Q: The target is an antitoxin SocA-like Panacea domain-containing protein from Campylobacterales.

Target sequence: MKAENVAKHIINYCLSINNPISNLQLQKILYFIDIYYLIRTNKRLIEDENFKAWDYGPVIENVYKKYSFFASNPINIYQNFTEEFNENIKGELYGYIDKLSKMYPSVLVEKSHELGSPWDKTKRYEIILPELLEEYASNFRK

Starting binder: MRTIKELEDAILELSRPVLEGRDYTPEEQAEMDRLIEELKEERRRLGASGIMSVAVSFVIFLYKLKYH

The predicted pose of the binder on its target:
């Protein structure tokens, strides 16, 4: 699925539960659910873009730019999207989106910075290689 | 009784519901809670030398998000 479309689903879900999120929260949620999806399915949810290792954690640059108008404020406008999550995993994805959206942004950032994480292994402002995400996810499949 | 490595391996073994996309049974939840607490205690006892695997840390993160 396209990163922009995944982002729209996250934004709309959070609005629907009266918990609109900031661009910073959006980027962290994208990262964690992409990893969850990779663990669960052996494929990335986000197929068209890579994260970059910014100072406050992983960012998909084009998605960040799209919502930069909001600055640090909640993204409080419903988005139009064309494709829904796979029915087999949709419940779990929205379940994690729900819980992640209720965490303090600083906690999300701190978790994304964890020693040995894909972000931590990436030089600042460079692309977090898909191979690092795959390596990280492979540790769950023994 | 168990080492950090043994506790981490047990937690990873009990990550199967995440991989299968199913809920933890009450017995699995009780066991996971026990393992997490035991790991926490052993890491405290050992201080900084008890470094946690990033995979284990992420499993615990996902588990606590769902069942905390």
């Amino acid at each position: 699925m396209k990163a922009e479309n995944v982002a729209k689903h996250i934004i709309n879900y959070c609005l629907s539960i009266n918990n609109p999120i900031s661009n910073l929260q959006l980027q962290k949620i994208l990262y964690f659910i992409d990893i969850y999806y990779l663990i669960r399915t052996n494929k990335r949810l986000i197929e068209d873009e890579n994260f970059k290792a910014w100072d406050y954690g992983p960012v998909i640059e084009n998605v960040y730019k799209k919502y930069s108008f909001f600055a640090s404020n909640p993204i409080n406008i419903y988005q139009n999207f064309t494709e829904e999550f796979n029915e087999n995993i949709k419940g779990e994805l929205y379940g994690y989106i729900d819980k992640l959206s209720k965490m303090y942004p600083s906690v999300l950032v701190e978790k994304s910075h964890e020693l040995g994480s894909p972000w931590d292994k990436t030089k600042r402002y460079e692309i977090i290689l898909p191979e690092l995400l795959e390596e990280y996810a492979s540790n769950f499949r023994k | 009784m168990r080492t950090i490595k043994e506790l981490e391996d047990a937690i990873l073994e009990l990550s199967r519901p995440v991989l299968e996309g199913r809920d933890y049974t009450p017995e699995e939840q009780a066991e996971m809670d026990r393992l997490i607490e035991e790991l926490k205690e052993e890491r405290r006892r050992l201080g900084a030398s008890g470094i946690m695997s990033v995979a284990v840390s992420f499993v615990i993160f996902l588990y606590k998000l769902k069942y905390h």

A: All structures and binding effects here are computed, and only experiments could confirm them.

Q: The first round is A55T, in binder helix 3, where alanine rests against target N139 and F140. Keep or toss?

A: Keep; predicted binding improves. Threonine retains both partners, while binder V54 gains target S117 and binder L19 gains a backbone hydrogen bond to target R40. The larger side chain may seat the helix more snugly.

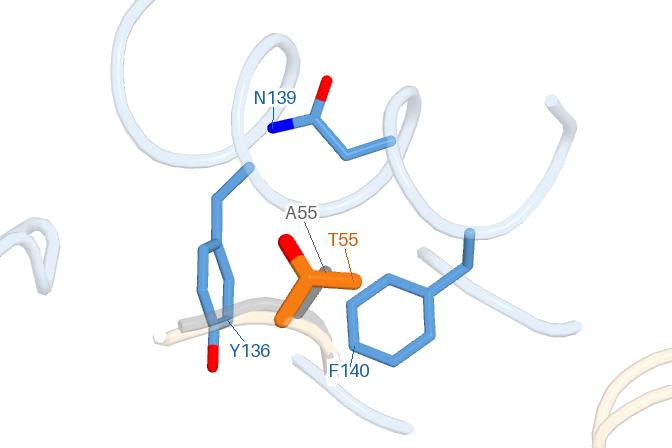
A55T beside target Y136, N139 and F140, with the old side chain gray, the new one orange and target residues blue. Only one of the repeated predictions is pictured each time, with dashes for its possible hydrogen bonds; only those that persist from model to model count as bonds in the text.

Q: Binder E20, in helix 1, grazes target R40. If built, would E20Q beat the best design so far?

A: Probably not; they are predicted to be even, so E20 stays. Glutamine gains a backbone hydrogen bond to R40 as binder L19 loses its own, perhaps an equal trade.

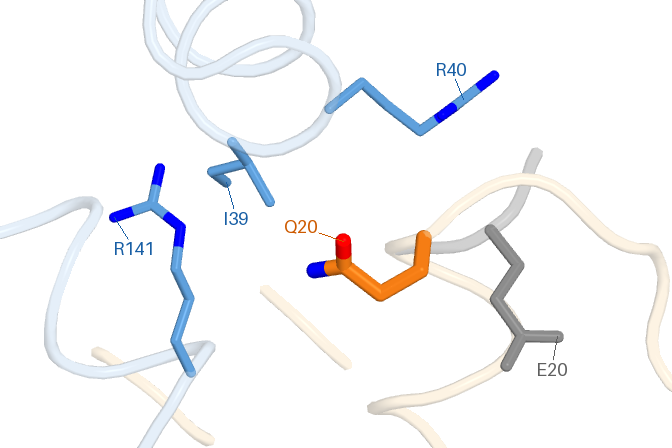
E20Q near target I39, R40 and R141.

Q: Binder loop residue G21 lies at the fringe of target R40 and E92. Does G21R hold on as well?

A: No, its predicted hold is far weaker, and it is dropped. Arginine lies against R40, like charge beside like, and binder L19 loses target R40 and F140. The loop may need glycine's small size or flexibility, with repulsion adding to the cost.

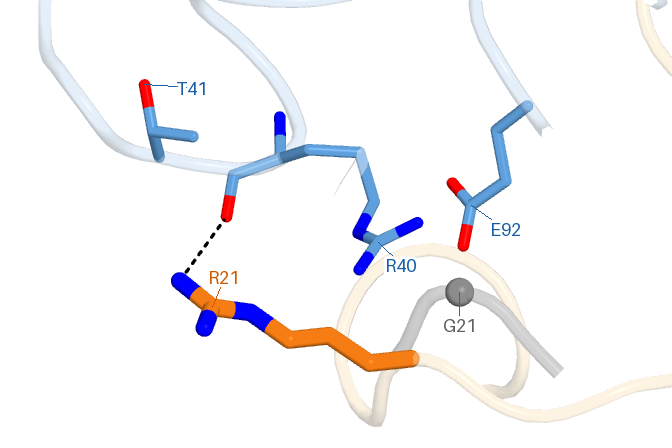
G21R near target R40, T41 and E92.

Q: In binder helix 3, V59 contacts target F140, and F61 contacts target F32, L100, M103 and K111. Would V59A with F61L disrupt binding?

A: No, predicted binding looks undisturbed, though neither is adopted. Alanine still reaches F140, leucine retains only M103, and binder S57 loses its hydrogen bonds to K111. Binder L62 gains target Y36, but the contacts don't fully explain the tie.

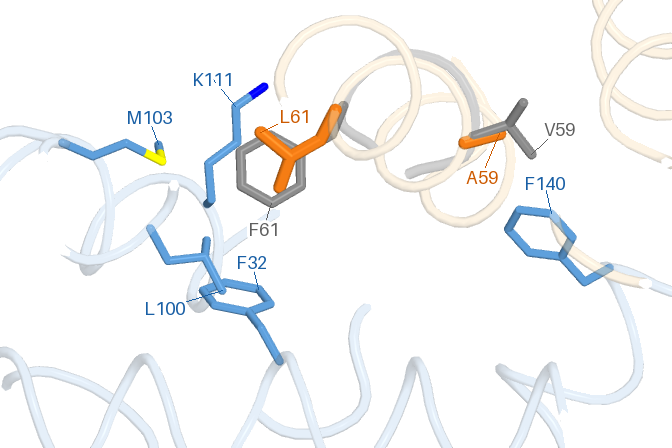
V59A and F61L among target F32, L100, M103, K111 and F140.

Q: Further along, binder L62 meets target Y96, and binder L65 meets target Y96, K99 and L100. Should I expect L62I with L65W to boost binding?

A: No, expect a steep decline; both are discarded. The binder can no longer be placed reliably. Tryptophan may be too bulky, or isoleucine may fit the helix poorly.

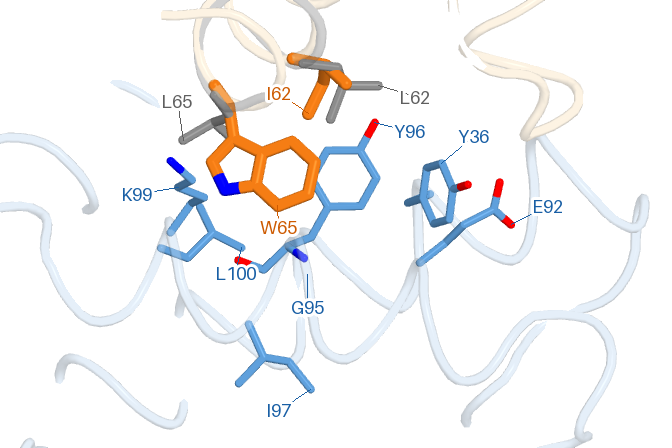
L62I and L65W, laid onto the earlier design's pose, near target Y36, Y96, K99 and L100.

Q: H68D changes the binder's terminal residue, which has no lasting target contact. Keep or toss?

A: Either; predicted binding is unaffected, and histidine stays. Aspartate finds no stable partner either, which probably explains the tie.

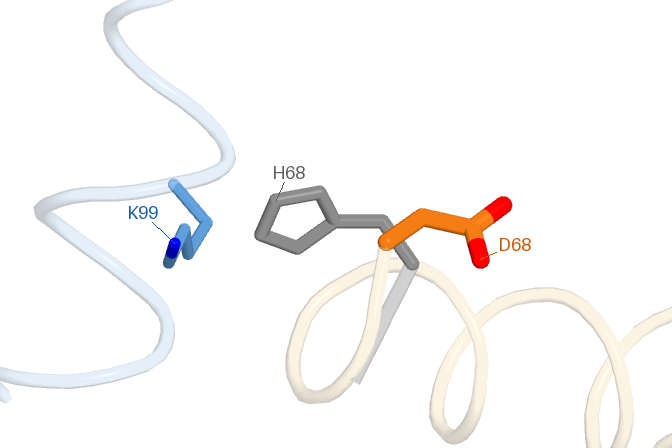
H68D near target K99.

Q: Next, H68Y changes that free end, and V18L changes a helix 1 residue that brushes target Y36 and R40. Would this variant beat the best design so far?

A: Most likely, yes; predicted binding improves, and both carry forward. Leucine also brushes target Y96, and tyrosine grazes target K99. Binder L62 gains Y36 and a backbone hydrogen bond to Y96, while binder L65 gains one to K99. Helix 3 may sit better, though neither substitution can be credited alone.

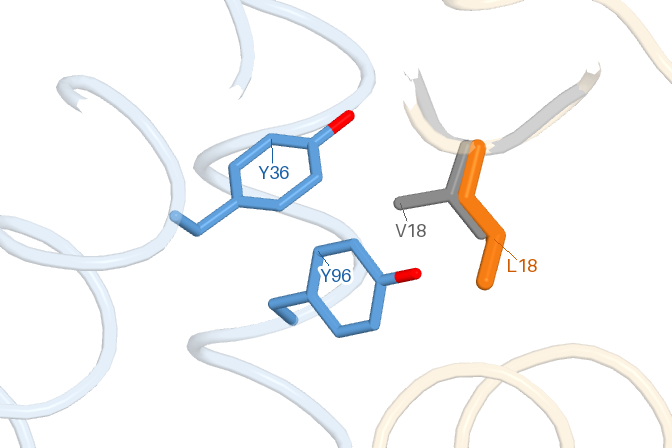
V18L near target Y36 and Y96.

Q: Binder L18 now lightly touches target Y36, R40 and Y96. Does L18P hold on as well?

A: No, the modelled hold is much weaker, so leucine stays. Proline makes no lasting contact, and binder L62 loses its hydrogen bond to Y96. Lacking a backbone NH, proline probably distorts helix 1.

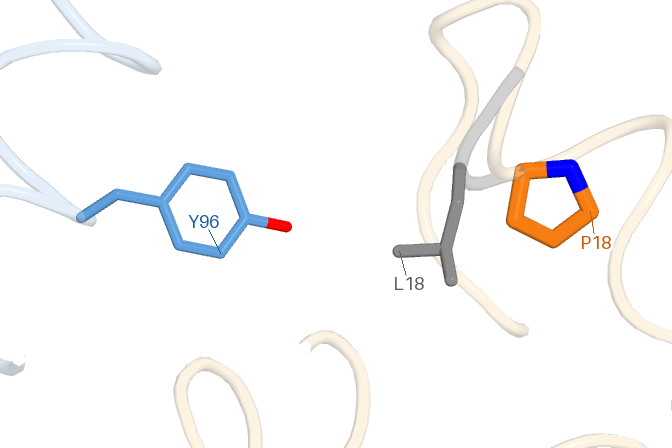
L18P near target Y96.

Q: Binder S15, in helix 1, skims target F140, while binder L65 sits against target Y96, K99 and L100. Would S15F with L65S disrupt binding?

A: Yes, predicted binding is severely disrupted, with no dependable bound arrangement, and both are dropped. Serine may give up needed hydrophobic packing, or phenylalanine may crowd F140.

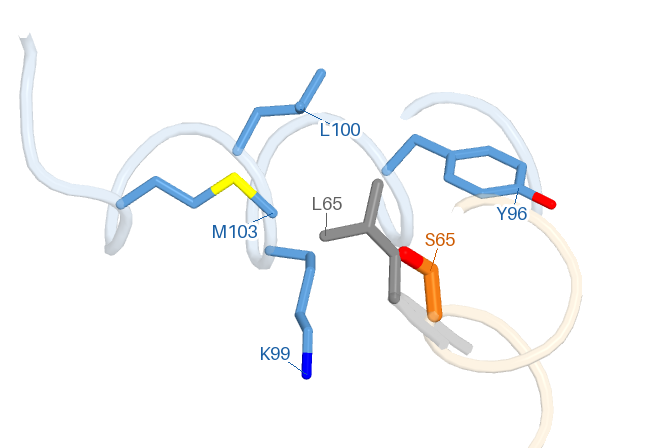
L65S among target Y96, K99, L100 and M103.

Q: In binder helix 3, F58 nestles among target F32, I35, I39, Y136 and F140, and K66 grazes target Y96. Should I expect a boost from F58D with K66M?

A: No, expect a large decline; neither is kept. The binder's placement becomes uncertain. Burying a charge in that hydrophobic pocket is a plausible cause, although K66M may contribute.

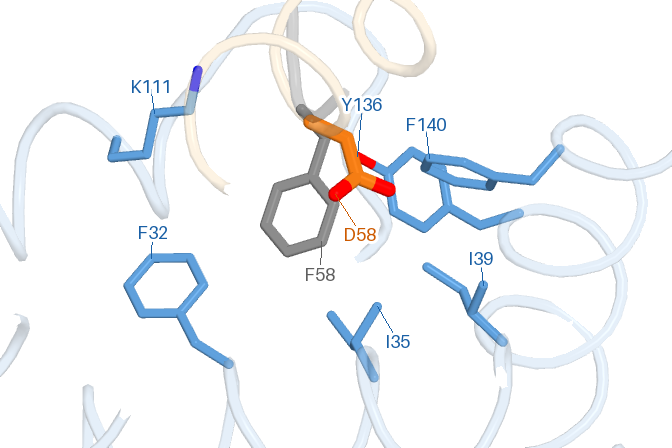
F58D, laid onto the earlier design's pose, among target F32, I35, I39, Y136 and F140.

Q: E20Q returns, at the edge of target R40, alongside I51R, at a binder loop position with no stable target contact. Keep or toss?

A: Keep both; computed binding improves. Binder Q20 again takes over binder L19's backbone hydrogen bond to R40, binder L62 loses its bond to target Y96, and the new arginine finds no regular partner. E20Q alone tied in an earlier design, hinting that I51R matters, but the contacts don't explain the gain.

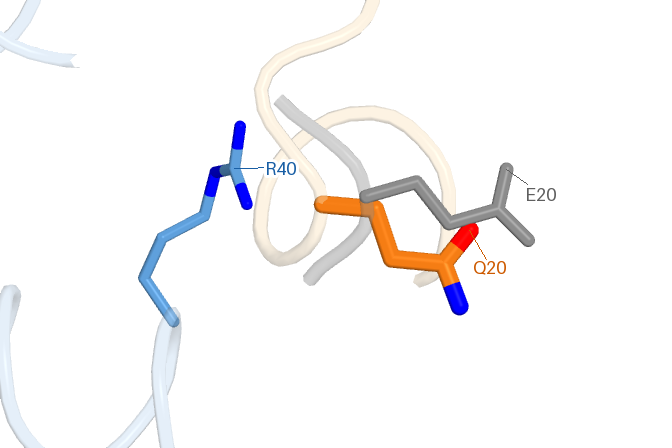
E20Q beside target R40.

Q: Binder F61 lies against target F32, L100, M103 and K111. If built, would F61I beat the best design so far?

A: Probably not; it is predicted to fall far short and is discarded. No reliable bound position emerges. Since leucine was tolerated alongside V59A, the likely trouble is isoleucine's branching next to the backbone, more than the missing ring.

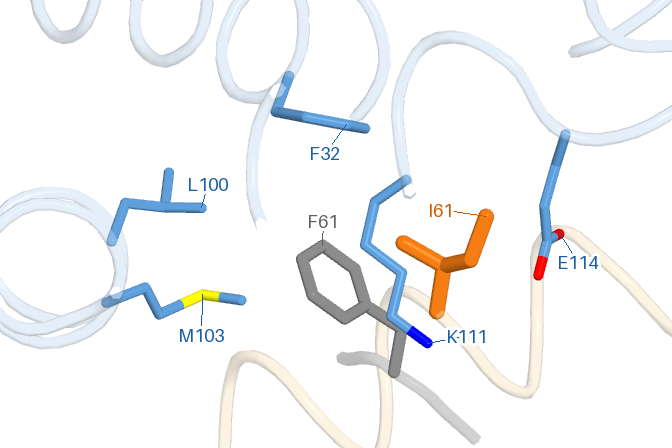
F61I among target F32, L100, M103, K111 and E114.

Q: Binder S57, in helix 3, hydrogen-bonds to target K111 and E114, and binder L65 contacts target Y96, K99 and L100. Does S57E with L65W hold on as well?

A: No, its predicted hold is far poorer, so both go. Where it would sit is unclear. Glutamate may be repelled by E114, and tryptophan may again be too large.

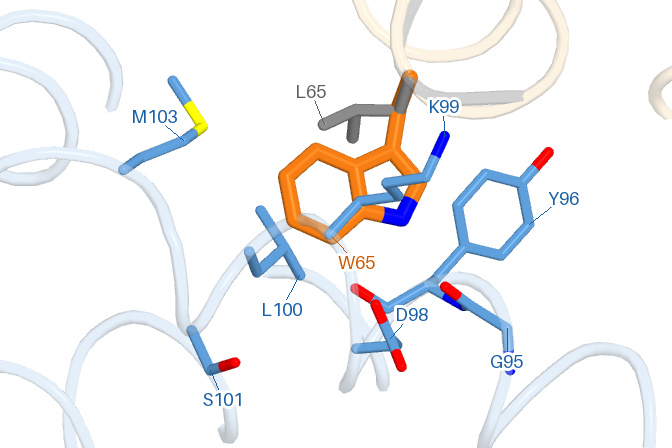
L65W, laid onto the earlier design's pose, near target Y96, K99, L100 and M103.

Q: Binder L19, in helix 1, touches target I39 and F140, which also line the pocket around binder F58. Would L19H with F58H disrupt binding?

A: No, modelled binding looks undisturbed, though the pair isn't adopted. Binder H19 contacts target I39 and R141. Binder H58 loses target I35 and I39 but retains F32, Y136 and F140, adding a hydrogen bond to Y136. A flat ring with a polar partner may stand in for phenylalanine.

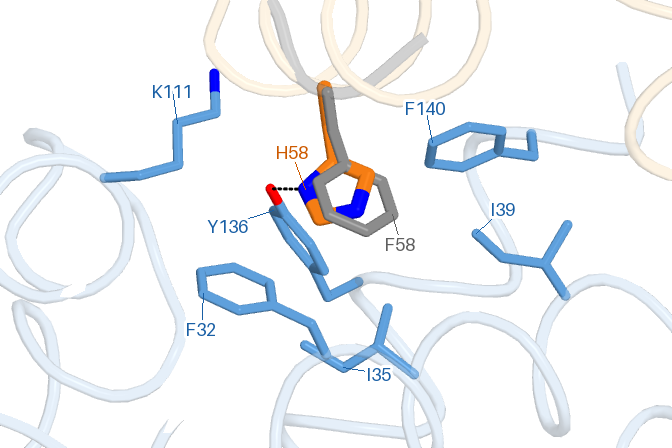
F58H among target F32, I35, I39, Y136 and F140.

Q: Binder G21 now lies just within reach of target Y36, R40 and E92. Should I expect G21H to boost binding?

A: No, expect a sharp decline; glycine stays. Histidine presses against R40, and binder Q20 loses its hydrogen bond there. As histidine is mostly uncharged, bulk or lost backbone freedom probably explains both substitutions here better than charge alone.

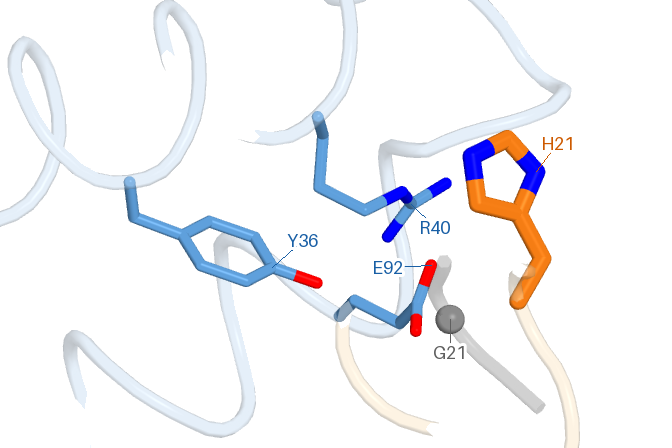
G21H near target Y36, R40 and E92.

Q: Q29R changes a residue in binder helix 2 that makes no persistent target contact. Keep or toss?

A: Either; predicted binding is unchanged, and glutamine remains. Arginine also seems too distant from the target to matter.

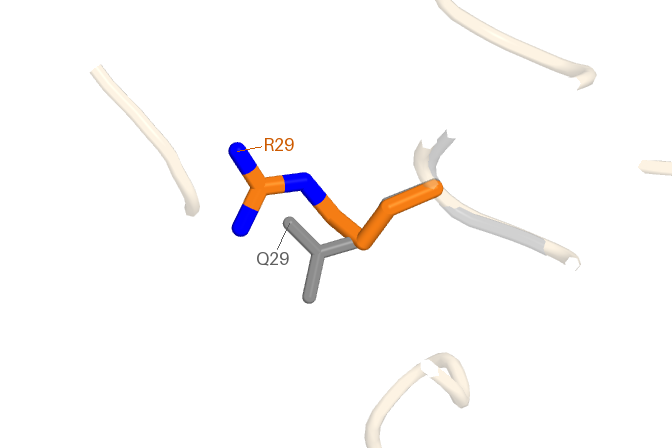
Q29R, with no target residue close enough to draw.

Q: Binder F58 sits among target F32, I35, I39, Y136 and F140, and binder F61 meets target F32, L100, M103 and K111. If built, would F58R with F61D beat the best design so far?

A: Probably not; predicted binding is far worse, and neither is retained. The binder finds no convincing place on the target. Both substitutions put charges into largely hydrophobic surroundings, so either or both could be responsible.

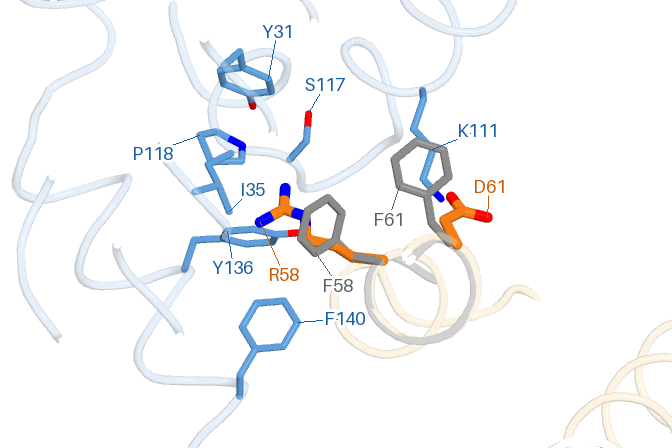
F58R and F61D, laid onto the earlier design's pose, near target I35, K111, Y136 and F140.

Q: Binder T55 contacts target N139 and F140, and binder L65 contacts target Y96, K99 and L100. Does T55A with L65I hold on as well?

A: No, its computed hold is much weaker, and both are rejected. Alanine loses N139, while isoleucine trades K99, including the backbone hydrogen bond, for target M103. Undoing the helpful A55T probably costs something, and isoleucine's shape may add to the loss.

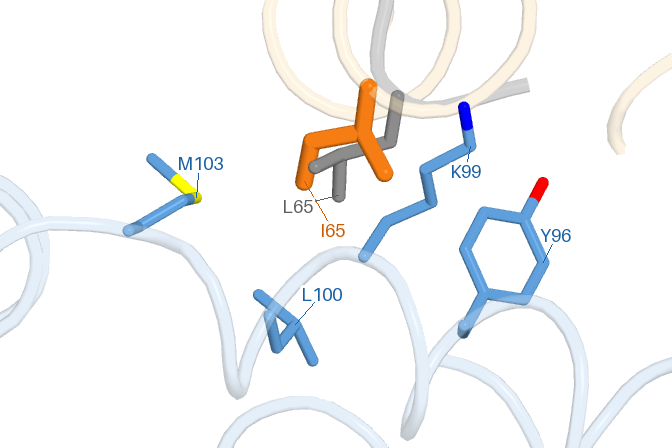
L65I among target Y96, K99, L100 and M103.

Q: Binder L12, in helix 1, rests against target K142. Would L12M disrupt binding?

A: No, predicted binding looks undisturbed, and leucine stays. Methionine meets target F140 instead, and binder R51 gains target L115. The new contacts may simply balance the lost one.

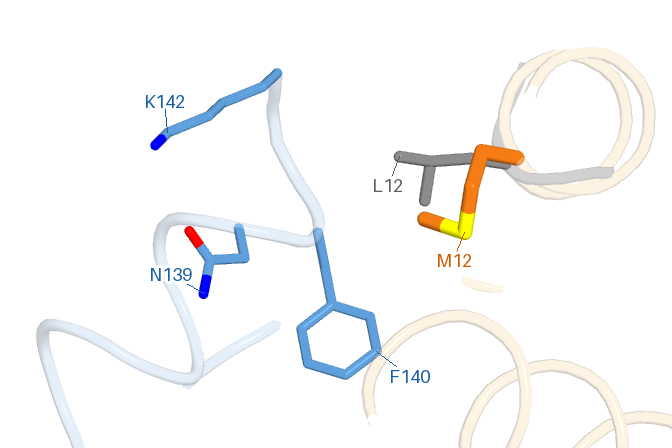
L12M near target N139, F140 and K142.

Q: Which design comes out best overall?

A: The one from round 11, carrying V18L, E20Q, I51R, A55T and H68Y. It is predicted to bind far better than the starting design, with a confidently modelled interface.

Final binder: MRTIKELEDAILELSRPLLQGRDYTPEEQAEMDRLIEELKEERRRLGASGRMSVTVSFVIFLYKLKYY

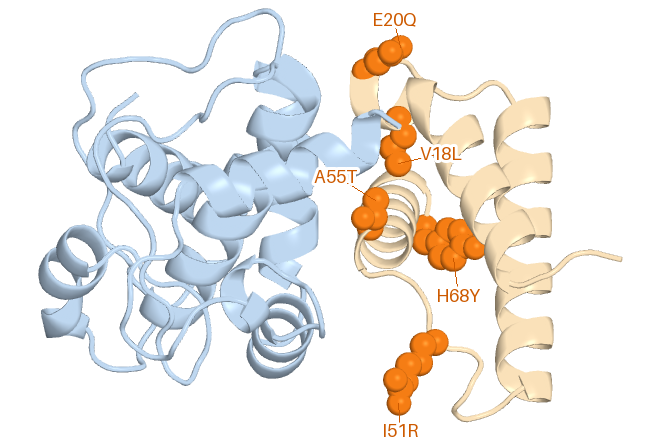
The whole final complex, with the target pale blue, the binder pale orange and the side chains that differ from the start as orange spheres.

Q: What does this target want from a binder?

A: The predictions favor a largely hydrophobic face on binder helix 3. Position 58 suits a flat ring among target F32, Y136 and F140: phenylalanine, or histidine when paired with L19H. Position 61 suits phenylalanine against target F32, L100, M103 and K111, with leucine tolerated alongside V59A. Leucines at 62 and 65 cover the patch around target Y96. Every variant replacing binder L65 fares far worse, though each carries a second substitution.

Around that core, the predictions favor threonine over alanine at binder position 55, against target N139 and F140. They also retain binder V54 against target Y136, and the small, polar binder S57 hydrogen-bonded to target K111 and E114. From helix 1, binder L19 adds packing on target I39 and F140, and binder Q20 adds a backbone hydrogen bond to target R40.

In the binder, the predictions argue against proline at 18, bulky replacements for G21 and isoleucine at 61. Less directly, paired substitutions warn against charges at 58 and 61, and against tryptophan, serine or isoleucine at 65.